# Nanobody substitutions against a Pseudomonadota ferredoxin

Target, ferredoxin from Pseudomonadota: MAVLSEVKMQSNPPTLITDGAGVEALCQSCGVCCSTFRISFYWGETTAAEGGFVPVELTEQMNLYRSCMKGSSQSKPRCIALAGNLGESVTCTVYENRPSPCREYDVFDAQGELNPRCNQARAKHGFEPLNVRFVPKTTA

Starting nanobody, numbered sequentially along the chain: EVQLVESGGGLVQTGDSLRLSCAASGSTEGVSLMAWFRQAPGKQRELVARVSKKGRTGYADFAKVRFTISRDTAKQTVYLQMSSLRPEDTAVYYCAVFDIYDDYWGQGTQVTVSS

Predicted structure:
């Protein structure tokens, strides 16, 4: 009896994510980082600057050099562009025009392991850790 | 904590070229944007060029033709190639790094362009 209670036999192997669409779907089932971090970046990424792409009306100035997404710089943060229910189904309403911290975030490392910030943020919100690995499709 | 080390500044003549380098070290996994700014005496610090981790660039109007920013992500180093330098390019050039929480600045490197 005690032996069985101490053996964490993983009857649930990790869910394999095999491409970018799979990574996007994973993040759309989570959304926690958009409600955990202050999403701040150089203001020149906004449409207030020539060549900027983040809709400036969804941002607020933090200082001379930085803007943040509205809602992300408060005690219970939630990015204004996050639509839906955390841990269930979310979308980013500006996905193609995300600021660099969001667009450049690597969900999986080069070894296919989940970025530890994902499960650290999930734990802060009381969600179970994601049990996933990235395994790109093999080509012959 | 990100530390930035700039190099490559100096005194040059109008029409010369100069290459600035900035190496970032420390906790660089969160770094999404690296940039060069400059500040001439009595003026506000202004963007010269920016480059993301995945290579998207942006330039100020004065830099679009004469300057090229590039980034070696493996070395966490950003470069600014400046050509056809003019006296009005005289400034302290600062490397900047922007991550989700903080911006980090180098000490600056002086570029002086004489006629």
């Amino acid at each position: 009896m005690a032996v069985l209670s101490e053996v964490k036999m993983q009857s649930n192997p990790p869910t394999l994510i095999t491409d970018g669409a799979g990574v996007e779907a994973l993040c759309q089932s989570c959304g926690v980082c958009c409600s955990t971090f202050r999403i701040s970046f150089y203001w020149g990424e906004t449409t207030a600057a020539e060549g900027g792409f983040v809709p400036v009306e969804l941002t607020e100035q933090m200082n001379l050099y930085r803007s943040c997404m509205k809602g992300s710089s408060q005690s219970k943060p939630r990015c204004i562009a996050l639509a839906g229910n955390l841990g269930e189904s979310v979308t980013c309403t500006v996905y193609e025009n995300r600021p660099s911290p969001c667009r450049e975030y690597d969900v999986f490392d080069a070894q296919g392991e989940l970025n530890p910030r994902c499960n650290q943020a999930r734990a802060k919100h009381g969600f179970e850790p994601l049990n996933v690995r990235f395994v790109p499709k093999t080509t012959a | 904590e990100v530390q930035l080390v700039e190099s490559g500044g100096g005194l040059v003549q109008t029409g010369d070229s100069l290459r600035l380098s900035c190496a970032a070290s420390g906790s660089t996994e969160g770094v999404s944007l690296m940039a060069w700014f400059r500040q001439a005496p009595g003026k506000q610090r202004e963007l010269v060029a920016r480059v993301s981790k995945k290579g998207r660039t942006g330039y100020a109007d004065f830099a679009k033709v004469r300057f090229t920013i590039s980034r070696d992500t493996a070395k966490q180093t950003v470069y600014l190639q400046m050509s056809s330098l003019r006296p009005e390019d005289t400034a302290v050039y600062y490397c900047a790094v922007f991550d989700i929480y903080d911006d980090y600045w180098g000490q600056g490197t002086q570029v002086t362009v004489s006629s």

All structures and outcomes here were predicted by a model, and none was measured in an experiment.

## CDR2 positions 54, 58 and 56

The first design changed K to H at position 54. The lysine had formed a salt bridge with target D106 and lain against target E104, to which its backbone was hydrogen bonded. Predicted binding was improved, and H54 joined the baseline. Histidine kept both E104 contacts and replaced the salt bridge with a hydrogen bond to D106, suggesting that a compact polar ring could serve in place of a full positive charge. Elsewhere, binder R56 settled against target F53, while binder S32 and S52 lost some contacts.

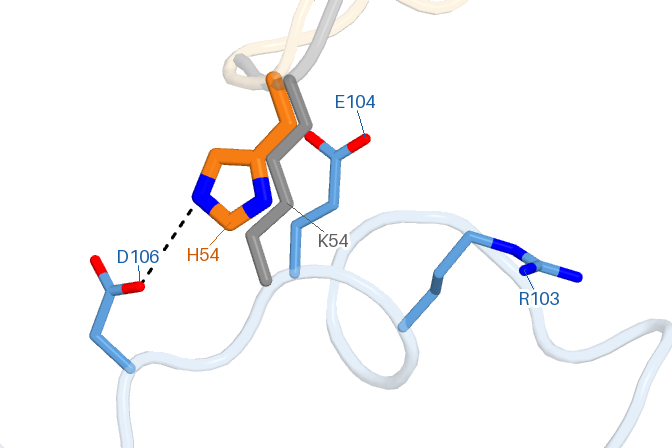
K to H at position 54 with target R103, E104 and D106; in close-ups the old side chain is gray, the new one orange and the target's residues blue. In every panel, a dashed line is a polar contact in that particular model; the discussion ignores those that don't recur across predictions.

Next came G to N at position 58, where the glycine had no consistent contact with the target. Predicted affinity fell sharply, and the model could no longer place the nanobody with confidence. The contacts did not explain this, though CDR2 may have needed glycine's small size or backbone freedom.

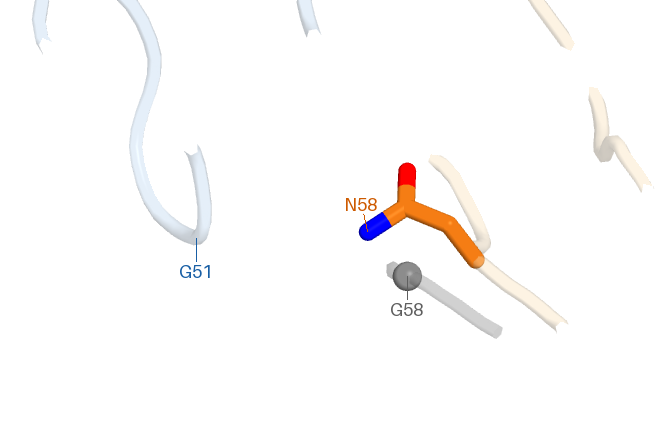
G to N at position 58, with target G51.

R to F at position 56 replaced an arginine that rested on target F53, close to the like charge of target R103. The calculation strongly disfavored this design and gave no reliable binding mode. Removing a possible repulsion and offering F53 an aromatic partner apparently did not make up for losing arginine's long, flexible side chain.

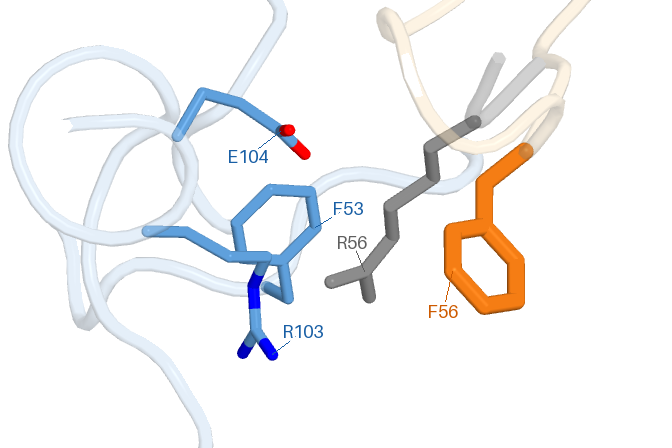
R to F at position 56, with target F53, R103 and E104.

## The surface facing target Y42

In CDR3, F to Y at position 98 added a hydroxyl to a ring that lay against target Y42. By the model, the nanobody became much less likely to bind, and its position on the target was uncertain. The hydroxyl may have been crowded, or buried without a hydrogen bond partner.

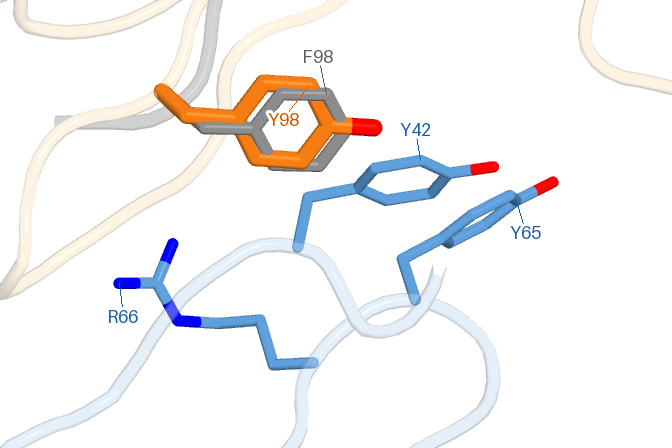
F to Y at position 98, laid onto the earlier design's pose, with target Y42, Y65 and R66.

The CDR2 arginine at position 50 also leaned on target Y42, and it hydrogen bonded to the backbone of target G51. With R to I at this position, predicted binding was greatly reduced and no dependable complex emerged. Isoleucine is shorter and has no side-chain donor, so it probably could not replace that polar anchor.

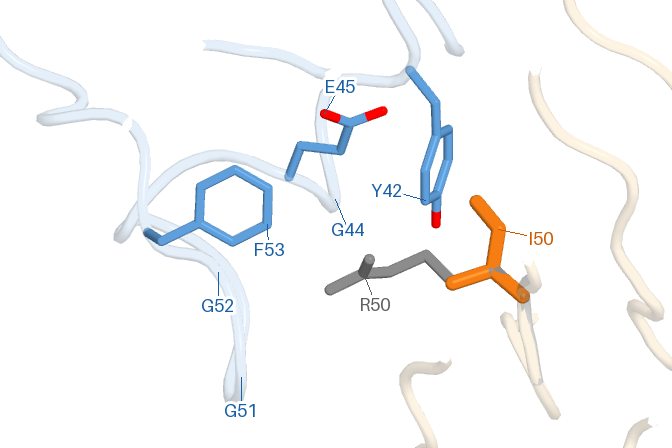
R to I at position 50, laid onto the earlier design's pose, with target Y42, G44, E45, G51, G52 and F53.

## Contacts across the three CDRs

S to R at position 32 enlarged a CDR1 residue that only grazed target S100, P101 and E104. Predicted affinity dropped steeply, leaving the pose unresolved. Although arginine could in principle pair with E104, there may have been too little room for it against this target helix.

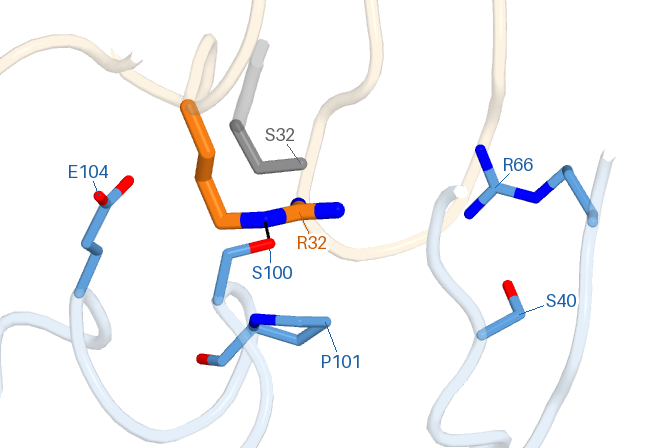
S to R at position 32, with target S40, R66, S100, P101 and E104.

The following design carried D to T at position 102, a CDR3 site in only light contact with target R66. It was heavily disfavored by the calculation, which settled on no trustworthy arrangement. So faint a contact hardly accounted for the loss; the aspartate may have supported the loop's shape or offered useful charge near R66.

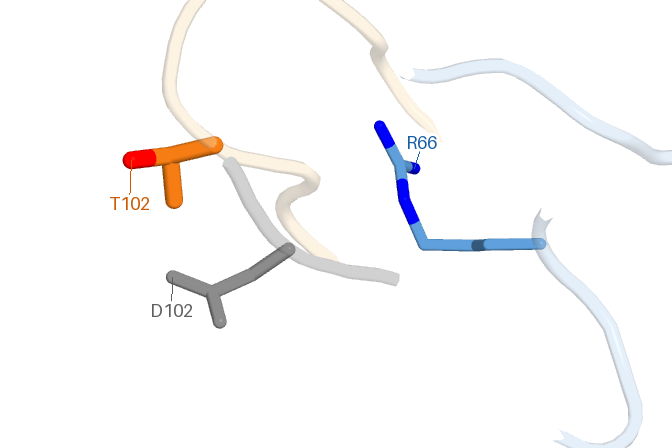
D to T at position 102, with target R66.

H to Y at position 54 exchanged the ring that lay on target E104 and hydrogen bonded to target D106, at a site whose backbone also bonded to E104. Predicted binding was severely reduced, with no well-defined pose. Lysine and histidine can both present a nitrogen donor to D106, whereas tyrosine's larger, rigid ring may have put its hydroxyl out of register.

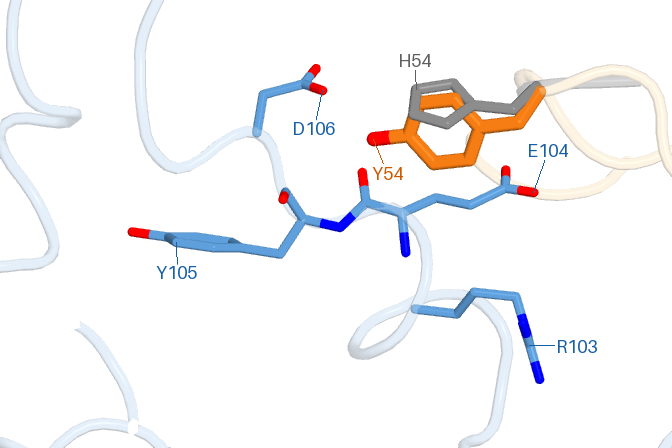
H to Y at position 54, laid onto the earlier design's pose, with target R103, E104, Y105 and D106.

R to N at position 56 put a short, neutral amide where arginine had touched target F53 near target R103. The model rated this design far less likely to bind and could not dock it convincingly. Since both an aromatic and a polar replacement had lost ground, arginine's reach seemed to matter more than the nearby like charge.

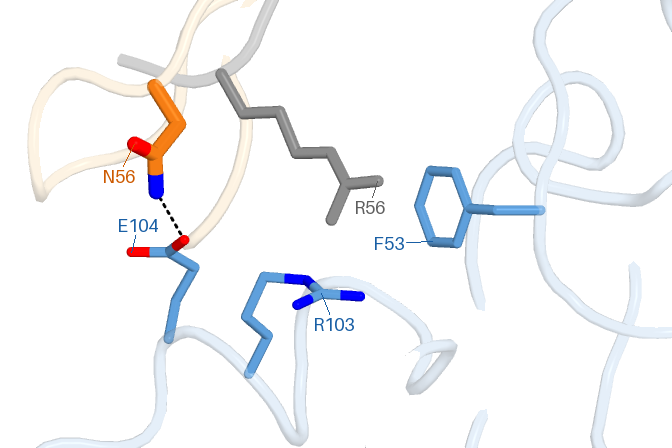
R to N at position 56, with target F53, R103 and E104.

In CDR1, L to Y at position 33 replaced a leucine that nestled against target Y42. Predicted affinity decreased greatly, and the placement became unreliable. Together with the result at position 98, this suggested that the space around Y42 had little tolerance for added bulk or hydroxyl groups. The baseline still differed from the start only by H54.

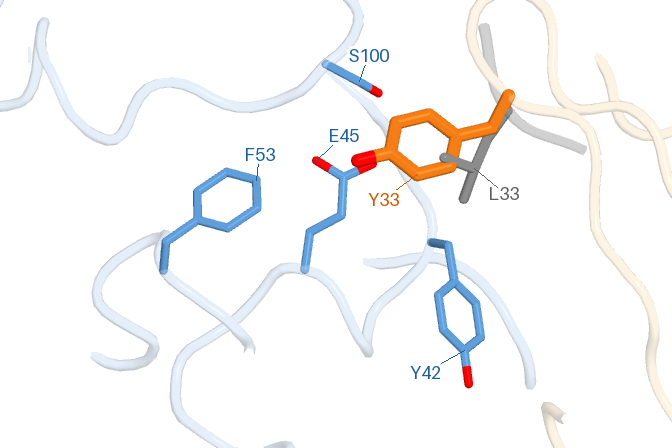
L to Y at position 33, with target Y42, E45, F53 and S100.

## CDR3 beside target R66 and R38

D to N at position 103 removed the charge from an aspartate that lay against target R66 and formed a salt bridge with it. Predicted affinity rose, and N103 was carried forward. Asparagine stayed against R66 without the salt bridge. Binder R56 also came into contact with target R103, while binder F37 lost its contact with target Y65. The gain had no obvious source, but a neutral amide may have preserved the fit while costing less to shield from water.

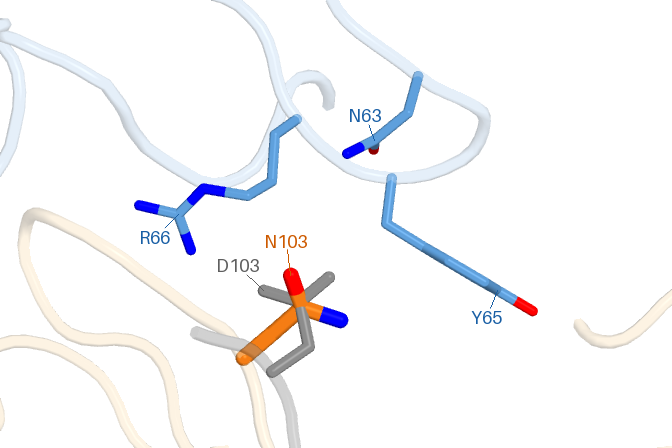
D to N at position 103, with target N63, Y65 and R66.

Y to D at position 101 altered a residue whose backbone hydrogen bonded to target R38. Predicted binding was essentially unchanged, so the baseline kept tyrosine. The aspartate made a salt bridge with R38, but the backbone bond disappeared and binder I100 lost contact with target P101. These gains and losses may have cancelled.

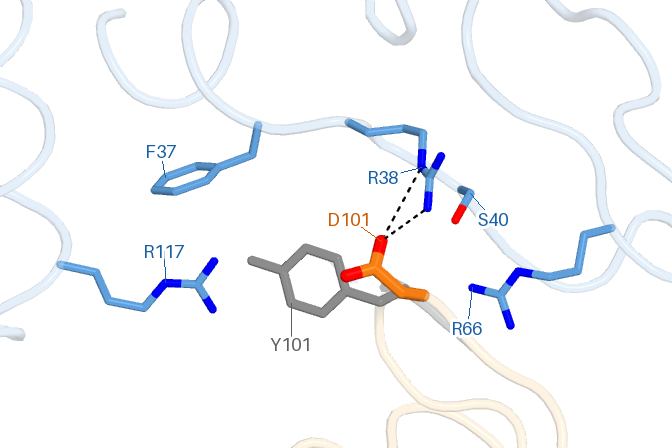
Y to D at position 101, with target F37, R38, S40, R66 and R117.

With N to R at position 103, the amide resting on target R66 gave way to a long, positive side chain. The calculation disfavored this by a wide margin and yielded no credible pose. Aspartate and asparagine had both fitted here, so charge repulsion from R66, extra bulk or both were likely responsible.

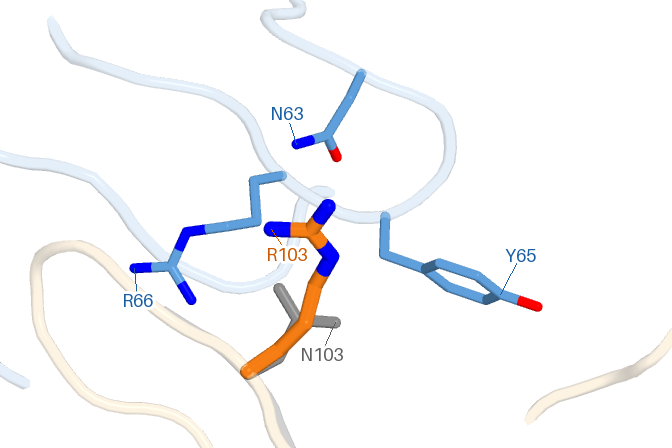
N to R at position 103, laid onto the earlier design's pose, with target N63, Y65 and R66.

## CDR2 along the helix bearing target R103 and E104

R to T at position 56 shortened a side chain that now touched both F53 and R103 of the target, despite sharing the latter's charge. Predicted affinity fell a long way, and arginine was retained. Threonine made no lasting target contact, and binder H54 lost its backbone bond to target E104 and its bond to target D106. Taken with the phenylalanine and asparagine designs, this suggested that R56 helped hold the neighboring part of CDR2 in place.

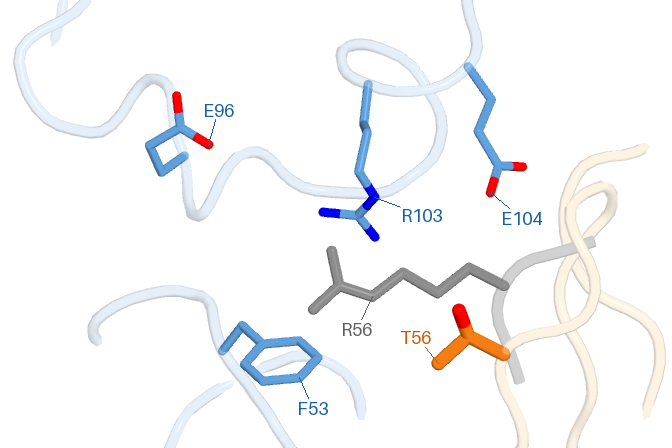
R to T at position 56, with target F53, E96, R103 and E104.

S to T at position 52 added a methyl group to a residue that hydrogen bonded to target E104. Predicted binding was greatly improved, and this design became the baseline. Threonine kept the hydrogen bond and also packed against E104. Binder S32 regained its contact with E104, binder H54 gained a further hydrogen bond to it, and binder R50 bonded to the backbone of target G44. The methyl probably filled a small gap and steadied the loop without sacrificing the hydroxyl.

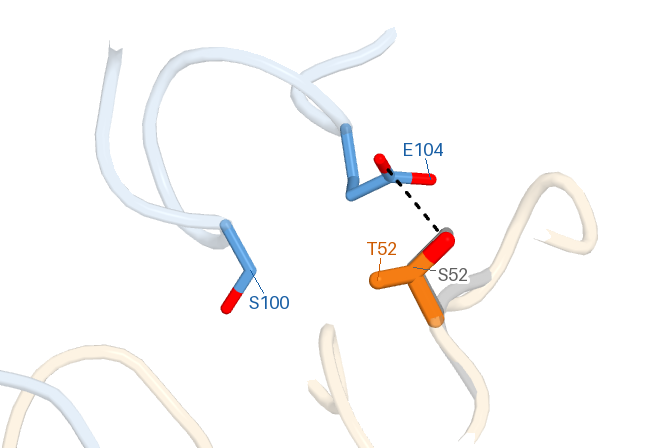
S to T at position 52, with target S100 and E104.

## The resulting interface

The best design combined T52, H54 and N103. Its interface was modelled with confidence, and its predicted binding was greatly improved over the start.

Final sequence: EVQLVESGGGLVQTGDSLRLSCAASGSTEGVSLMAWFRQAPGKQRELVARVTKHGRTGYADFAKVRFTISRDTAKQTVYLQMSSLRPEDTAVYYCAVFDIYDNYWGQGTQVTVSS

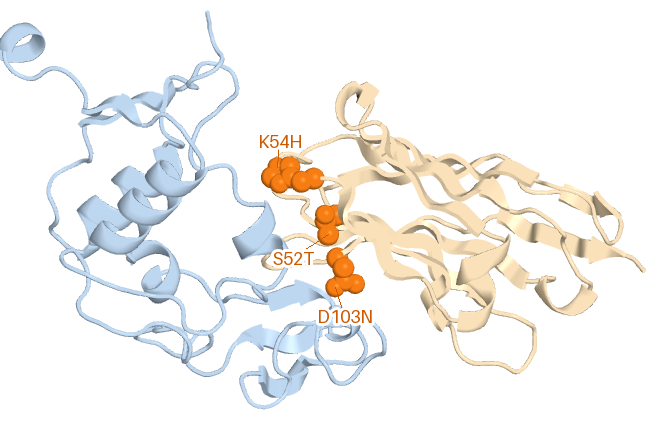
The whole final complex, with the target pale blue, the binder pale orange and the side chains that differ from the start as orange spheres.

At target E104 and D106, the predictions favored a close-fitting polar cluster on the binder: threonine at 52, histidine at 54, a small serine at 32, and the untested K53, which formed a salt bridge with D106. They also favored keeping G58 and the long arginines at 50 and 56, even with target R103 nearby.

Around target Y42, they favored the nonpolar L33 and F98, accompanied by the binder's untested framework residues F37 and L47. Binder CDR3 held target R38, S40 and R66 largely through backbone hydrogen bonds, with I100 against target F37, I39 and P101. Here the model preferred aspartate at 102 and neutral asparagine at 103, and accepted either tyrosine or aspartate at 101.

The substitutions to avoid, by these predictions, were tyrosine at 33, 54 or 98, arginine at 32 or 103, and the replacements tried at 50, 56, 58 and 102. Modest changes that preserved an existing fit did more for predicted binding than adding bulk or a new salt bridge.